The target is a bacterial cupin type-2 domain-containing protein.

Target sequence: MTMPGTKAFAAKENPMSHNVLQNVIAPEEIVWHETGLGPSFWVSDELAGDNYSTRFSAQLTKFGPGGGSSPHHHDYNHAFCFLRGAGLVQLGEHCWETKAGTFVKVPANVVHSLKNVGSDELVFLVIYDPPHVATD

Starting binder sequence: MSEKARKAAERALEVAKELAKEHGFDPEDVVPDEDYPPVSVNDPVPDLDDPNRRYIQAPSVSFLFKFKSGSSSQQWLIYVAENGVVKSFLLP

In silico complex, binder last:
């Protein structure tokens, strides 16, 4: 066995089967879609979808000041990771204030809601398990 | 209501019923969310005439549907763009 003297850690010997040009998504490359469901409610394209994983999908959501979602529940698990702003999350009968870095697990059938209680955008990652199929 | 708007609503409902079936809901229990009427937006979508599929802003309508079964529910947002692109998003 020769050392991979031409490339450090050239253990990845199959670059032709994988196109990585879009695997790193800069913040300015994120495509946002206005939902019309309130004063400022936006969803992003999937950052990871069913063309990447059969196990999860991930996308961003943002609310402007005073925005949020009504109490509701789903028959699947999902999670939030808060990236910016100040929020209030409801899970069942309890509420928590959020800040950048707050992680929230939302089990299936637990009533939950979100509210932007800050003066800036509230931005968070949503992780779905299992992934949800988007139709084109 | 214009013919374009009618066709967009028809396509959105068609997609919503397919999603409902995939997720274990009865397609006949799909209803528009009456509190959130369809909204016209300019939405970034792939340009279907560009071989590189670069994004363009296209007139679009967003539709909100509810799927319910017992205590279980989902809300899906369906965008129908004038250029024919359809996108769907599950609300968190």
């Amino acid at each position: 066995m020769t050392m991979p003297g031409t490339k450090a850690f050239a253990a990845k010997e199959n670059p032709m089967s994988h196109n990585v040009l879009q695997n790193v998504i800069a913040p300015e490359e994120i495509v946002w879609h206005e939902t019309g469901l309130g004063p400022s409610f936006w969803v992003s394209d999937e950052l990871a979808g069913d063309n990447y994983s059969t196990r999860f999908s991930a996308q961003l959501t943002k609310f402007g000041p005073g925005g949020g979602s009504s109490p509701h529940h789903h028959d699947y698990n999902h999670a939030f990771c808060f990236l910016r702003g100040a929020g209030l999350v409801q899970l069942g009968e309890h509420c928590w204030e959020t800040k950048a870095g707050t992680f929230v697990k939302v089990p299936a059938n637990v009533v939950h809601s979100l509210k932007n209680v800050g003066s800036d955008e509230l931005v968070f990652l949503v992780i779905y398990d299992p992934p949800h199929v988007a139709t084109d | 209501m214009s013919e374009k708007a009618r066709k967009a609503a028809e396509r959105a409902l068609e997609v919503a019923k397919e999603l409902a079936k995939e997720h274990g809901f009865d397609p006949e229990d799909v209803v528009p969310d009456e509190d959130y009427p369809p909204v016209s937006v300019n939405d970034p979508v792939p340009d279907l005439d560009d071989p590189n599929r670069r994004y363009i802003q296209a007139p679009s309508v967003s539709f909100l549907f509810k799927f319910k079964s017992g205590s279980s529910s989902q809300q899906w947002l369906i965008y129908v763009a004038e250029n024919g692109v359809v996108k769907s998003f599950l609300l968190p």

All structures here are computer models, and all effects on binding are predicted from them rather than measured.

The first design carries p.Pro44Ile, in the binder's second strand, and is predicted to diminish binding. Pro44 rests against target Val31 and His33, whereas the isoleucine variant cannot be placed reliably on the target. The compact proline ring may fit this surface better than a branched side chain, or may hold the backbone in a useful shape. The starting sequence remains the incumbent, the design against which the next is compared.

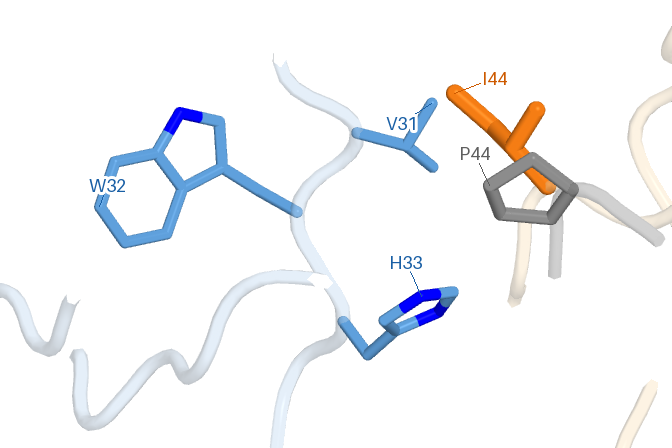
The p.Pro44Ile site, with the old side chain in gray, the new one in orange, and target Val31, Trp32 and His33 in blue. Only one of the repeated predictions is pictured each time, with dashes for its possible hydrogen bonds; the text goes by what most predictions agree on, which may be fewer bonds.

Pairing p.Trp76Phe in strand 4 with p.Ser88Val in strand 5 leaves predicted binding about the same. The smaller ring at position 76 meets target Val133 instead of His132, while Val88 loses serine's marginal contact with target Val133 and Thr135. The binder also shifts, bringing its Pro92 against target Phe41, among other new contacts. Gains and losses may cancel, and neither substitution is kept.

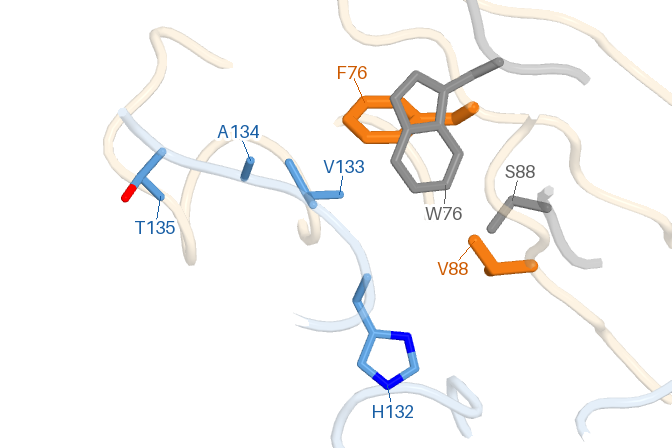
The p.Trp76Phe and p.Ser88Val sites with target His132, Val133, Ala134 and Thr135.

With p.Ser62Ala, in strand 3, no appreciable change in binding is predicted. Alanine lacks the hydroxyl that hydrogen-bonds to the backbone of target Thr35, and binder Leu64 also loses contact with target Leu37. These interactions appear dispensable here, but removing them brings no advantage, so Ser62 stays.

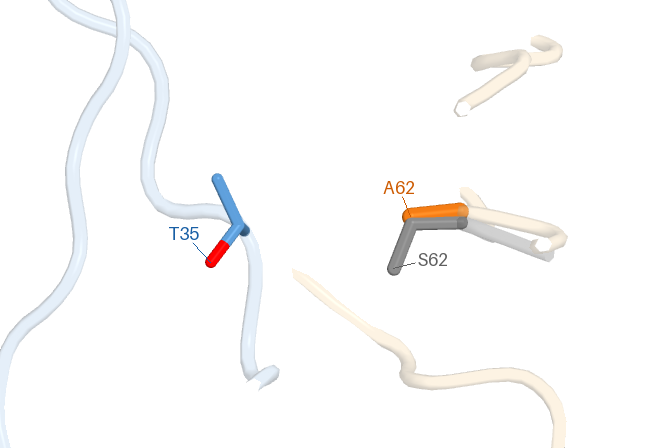
The p.Ser62Ala site beside target Thr35.

At the binder's C-terminus, p.Pro92Gln is predicted to diminish binding sharply. Proline lies against target Phe80 and Val126, and its backbone hydrogen-bonds to target His72. The variant has no dependable docked arrangement, but a polar amide plausibly suits those hydrophobic neighbors poorly. Pro92 is retained.

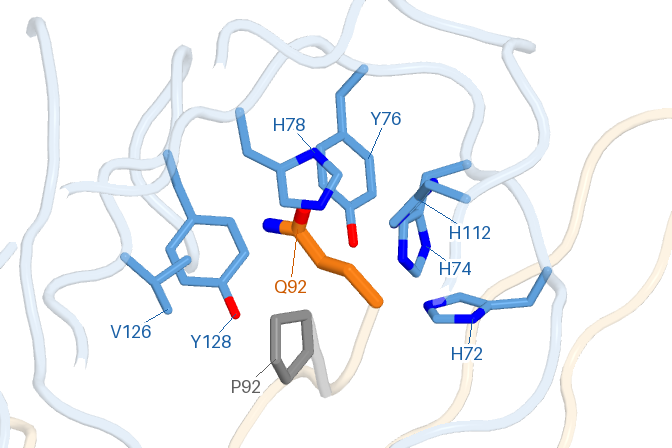
The p.Pro92Gln variant laid onto the incumbent's pose, with target His72, His78, His112 and Val126.

One residue earlier, p.Leu91Lys is predicted to diminish binding greatly. Leucine touches target Leu37 and makes a backbone hydrogen bond to target His74. With lysine, the model finds no convincing placement, perhaps because a charged amine is costly to shield from water beside nonpolar residues. The incumbent stands.

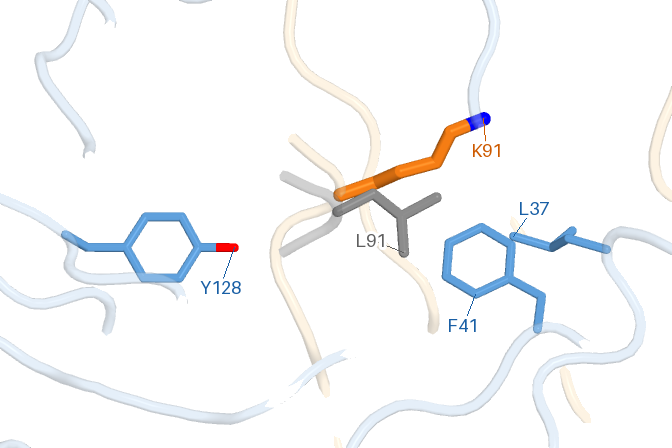
The p.Leu91Lys variant laid onto the incumbent's pose, with target Leu37, Phe41 and Tyr128.

In the first helix, p.His23Tyr is predicted to be roughly neutral for binding. Tyrosine preserves histidine's contact with target His132 and adds hydrogen bonds to the backbone of target Pro131 and Val133. Such bonds may only repay the cost of giving up bonds to water. The substitution is not carried forward.

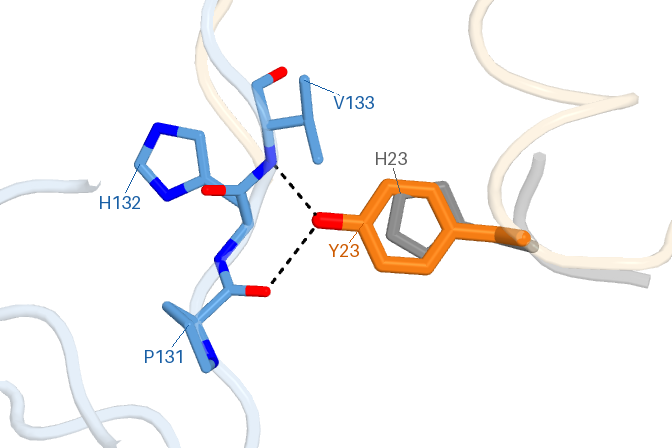
The p.His23Tyr site with target Pro131, His132 and Val133.

A design bearing p.Lys87Tyr, in strand 5, is predicted to diminish binding. Lysine lies along target His33 and forms a salt bridge with target Asp45. Tyrosine is bulkier and cannot supply that charge, which may explain the result, although the variant's position is too uncertain to assign contacts. Lys87 remains.

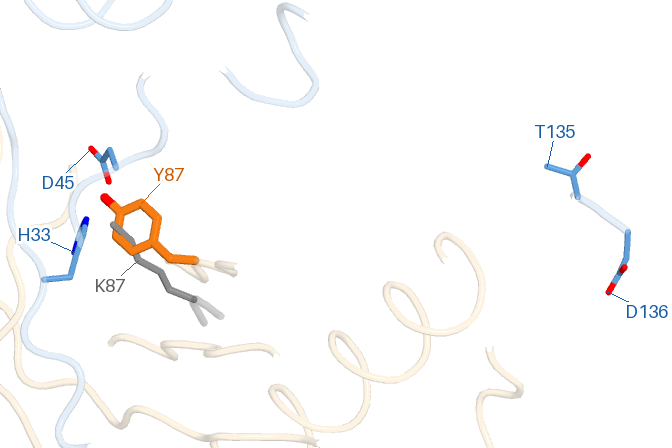
The p.Lys87Tyr site with target His33, Asp45, Thr135 and Asp136.

Back in the first helix, p.His23Arg is predicted to boost binding. Arginine gives up the contact with target His132 and finds no stable partner, so its own contacts do not explain the gain. The binder shifts instead: its Tyr36 hydrogen-bonds to target Ser70, and its Leu91 and Pro92 settle against target His74 and Phe41, respectively. Binder Ser73 loses a bond to the backbone of target His73. The benefit may come from this repositioning, and the design becomes the incumbent.

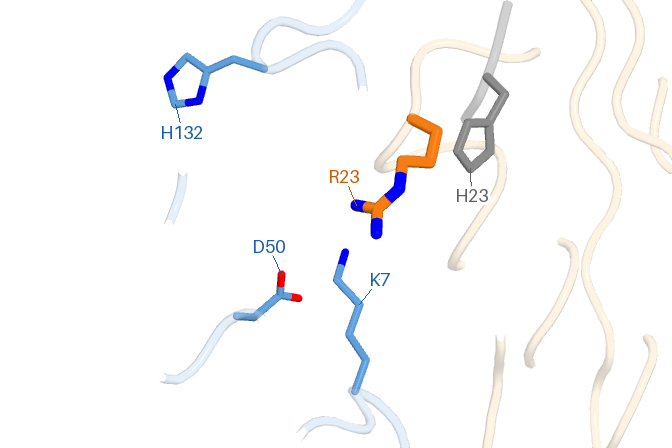
The p.His23Arg site with target Lys7, Asp50 and His132.

On this background, p.Pro92Ile makes little difference to predicted binding. The incumbent's proline touches target Phe41, Val43 and Val126, while isoleucine touches target Phe41, Phe63, Phe124 and Val126. Its backbone hydrogen bonds move from target His72 and His74 to His78 and His112. Set beside the glutamine result, this suggests that nonpolar character matters more here than the proline ring itself. The incumbent keeps Pro92.

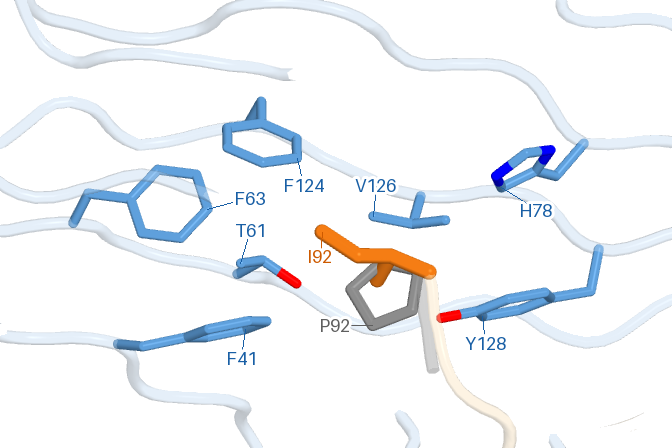
The p.Pro92Ile site with target Phe41, Phe63, His78, Phe124 and Val126.

For p.Tyr55Arg, in strand 3, the prediction is a boost in binding. Both side chains lean on target Val31, but arginine replaces tyrosine's hydrogen bond to target Asp45 with a salt bridge. Its long stem and charged tip seem well matched to a nonpolar patch beside an acid, even though binder Lys87 loses its own bridge to that aspartate in this model. Arg55 joins Arg23 in the incumbent.

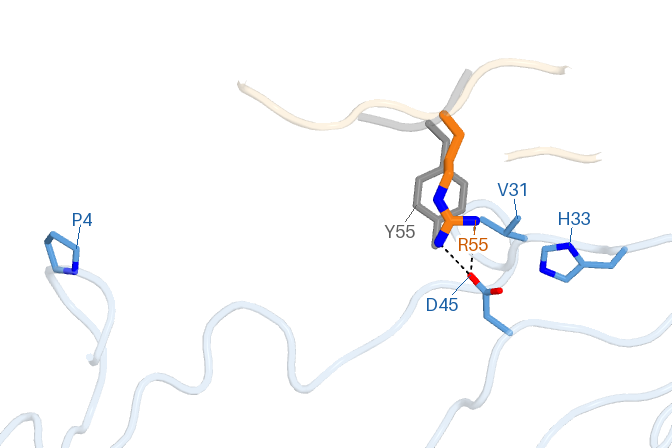
The p.Tyr55Arg site with target Pro4, Val31, His33 and Asp45.

Trimming a loop residue with p.Tyr36Ala leaves predicted binding essentially level. Tyrosine covers target Leu37 and hydrogen-bonds to target Ser70, whereas alanine only grazes the leucine. The ring and its hydroxyl therefore seem to contribute little on balance. The incumbent is unchanged.

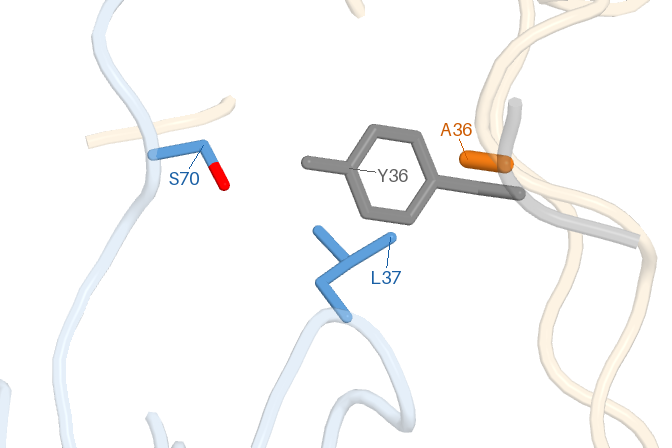
The p.Tyr36Ala site with target Leu37 and Ser70.

In strand 2, p.Val41Ile is predicted to diminish binding severely. Valine sits against target Glu34, and the isoleucine variant yields no trustworthy complex. There may be no room for an extra methylene group, though no reliable contacts are available to confirm a clash. Val41 is kept.

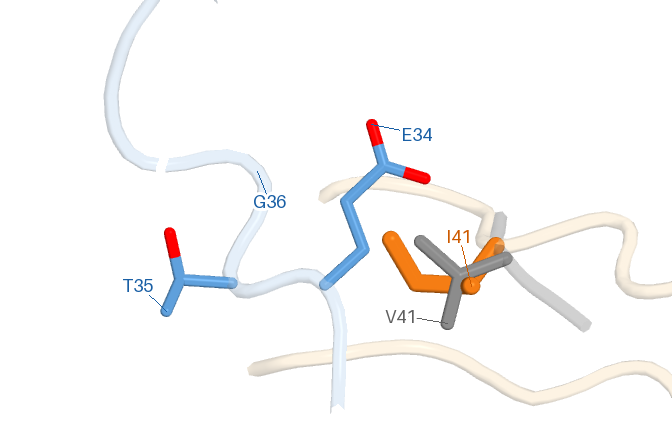
The p.Val41Ile site with target Glu34, Thr35 and Gly36.

The loop substitution p.Phe25Tyr is predicted to boost binding. Phenylalanine scarcely reaches target Asp75, while tyrosine both rests against it and hydrogen-bonds to it. The added hydroxyl is a natural donor for a carboxylate and probably accounts for part of the gain. Elsewhere, binder Gln74 and Leu91 gain contact with target Asp75 and Leu37, respectively, and the backbone of binder Ser88 bonds to target His132. Tyr25 enters the incumbent.

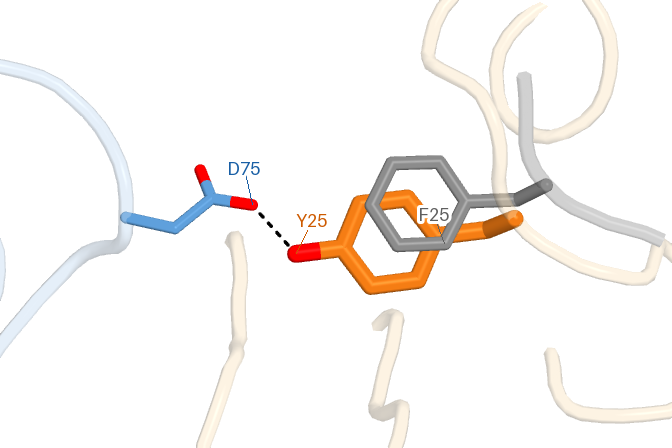
The p.Phe25Tyr site beside target Asp75.

Another loop substitution, p.Ser73Thr, is predicted neither to boost nor to diminish binding noticeably. Threonine loses serine's hydrogen bond to the backbone of target His73 but keeps the backbone-to-backbone bond with target Asp75. That surviving bond needs no particular side chain, which may explain the tolerance. Ser73 stays.

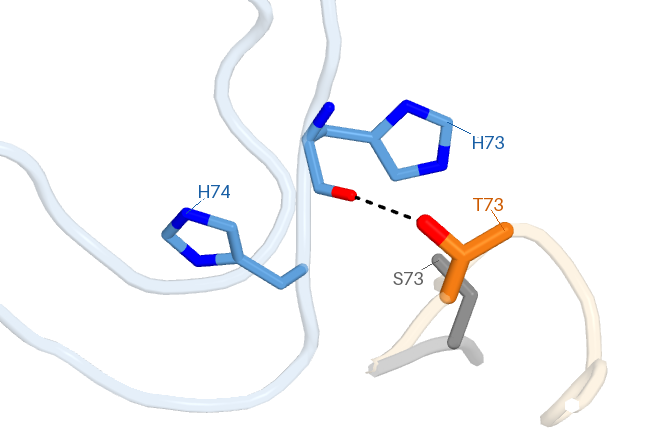
The p.Ser73Thr site with target His73 and His74.

Together, p.Tyr79Leu in strand 4 and p.Leu91His near the C-terminus are predicted to boost binding. Leu79 still touches target His33 but gives up tyrosine's contact with target Glu34 and its hydrogen bonds to the backbone of Glu34 and Thr35. His91 leaves target Leu37 for Phe41 and His72, hydrogen-bonding to the latter, while its backbone stays bonded to target His74 and Tyr76. A ring that is both aromatic and polar may suit this site in a way that lysine does not. Among other changes, binder Arg23 switches its hydrogen bond from the backbone of target Pro131 to that of Val133. Neither substitution is tested alone, so the credit belongs to the pair, and both pass into the incumbent.

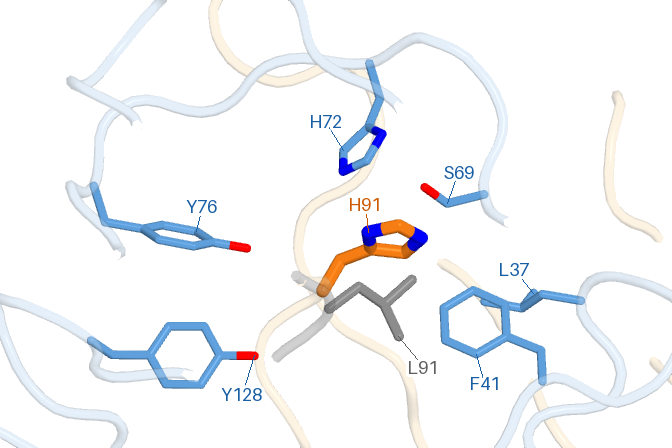
The p.Leu91His site with target Leu37, Phe41, His72 and Tyr76.

Combining p.Tyr25Ile with p.Phe89Tyr, the latter in strand 5, is predicted to diminish binding steeply. Ile25 has no lasting contact with the target, forfeiting both the hydrogen bond and the packing with target Asp75. Tyr89 retains phenylalanine's contacts with target His33 and Val43 and adds a hydrogen bond to that histidine. The loss at position 25 is a plausible cause, but other contacts also rearrange, and a penalty from the new hydroxyl cannot be excluded. Neither substitution is kept.

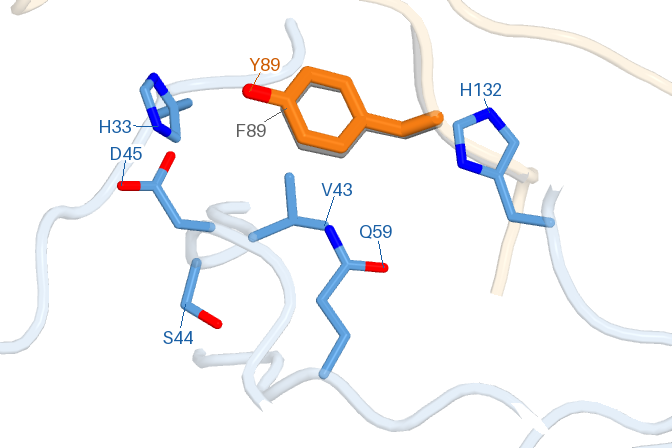
The p.Phe89Tyr site with target His33, Val43, Asp45 and Gln59.

The best design overall carries p.His23Arg, p.Phe25Tyr, p.Tyr55Arg, p.Tyr79Leu and p.Leu91His, which together are predicted to boost binding greatly over the start. Its interface is modelled with confidence.

Final binder sequence: MSEKARKAAERALEVAKELAKERGYDPEDVVPDEDYPPVSVNDPVPDLDDPNRRRIQAPSVSFLFKFKSGSSSQQWLILVAENGVVKSFLHP

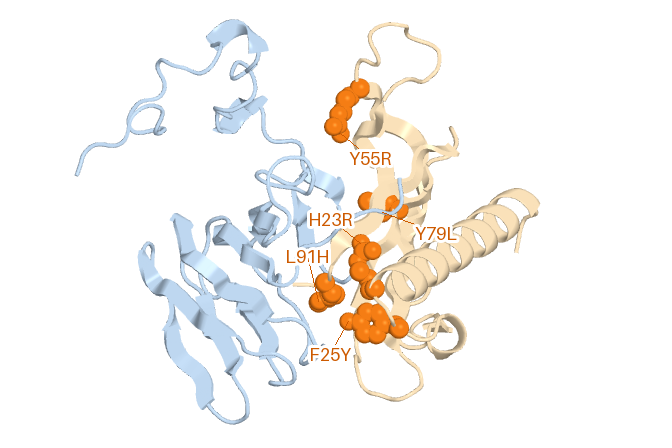
The whole final complex, with the target in pale blue, the binder in pale orange, and side chains that differ from the start as orange spheres.

Against this target, the predictions favor a binder whose C-terminal residues lay nonpolar or aromatic side chains against target Phe41, Val43, Tyr76, Val126 and Tyr128, while their backbone hydrogen-bonds to nearby histidines. Phe89 and Leu90 supply part of this surface. Binder position 92 accepts proline or isoleucine, and position 91 does well with histidine when Leu79 accompanies it.

Around that anchor, the predictions favor partners for the target's acids: binder Arg55 and Lys87, both of which bridge to target Asp45 in the final model, and binder Tyr25 for target Asp75. Arginine is preferred at binder position 23, possibly for an indirect reason, and compact Val41 and Pro44 suit the target stretch from Val31 to Glu34. Binder positions 36, 62 and 73 tolerate the changes tried.

The binder substitutions to avoid, on these predictions, are glutamine at 92, lysine at 91, isoleucine at 41 or 44, tyrosine at 87, and the combination of Ile25 with Tyr89.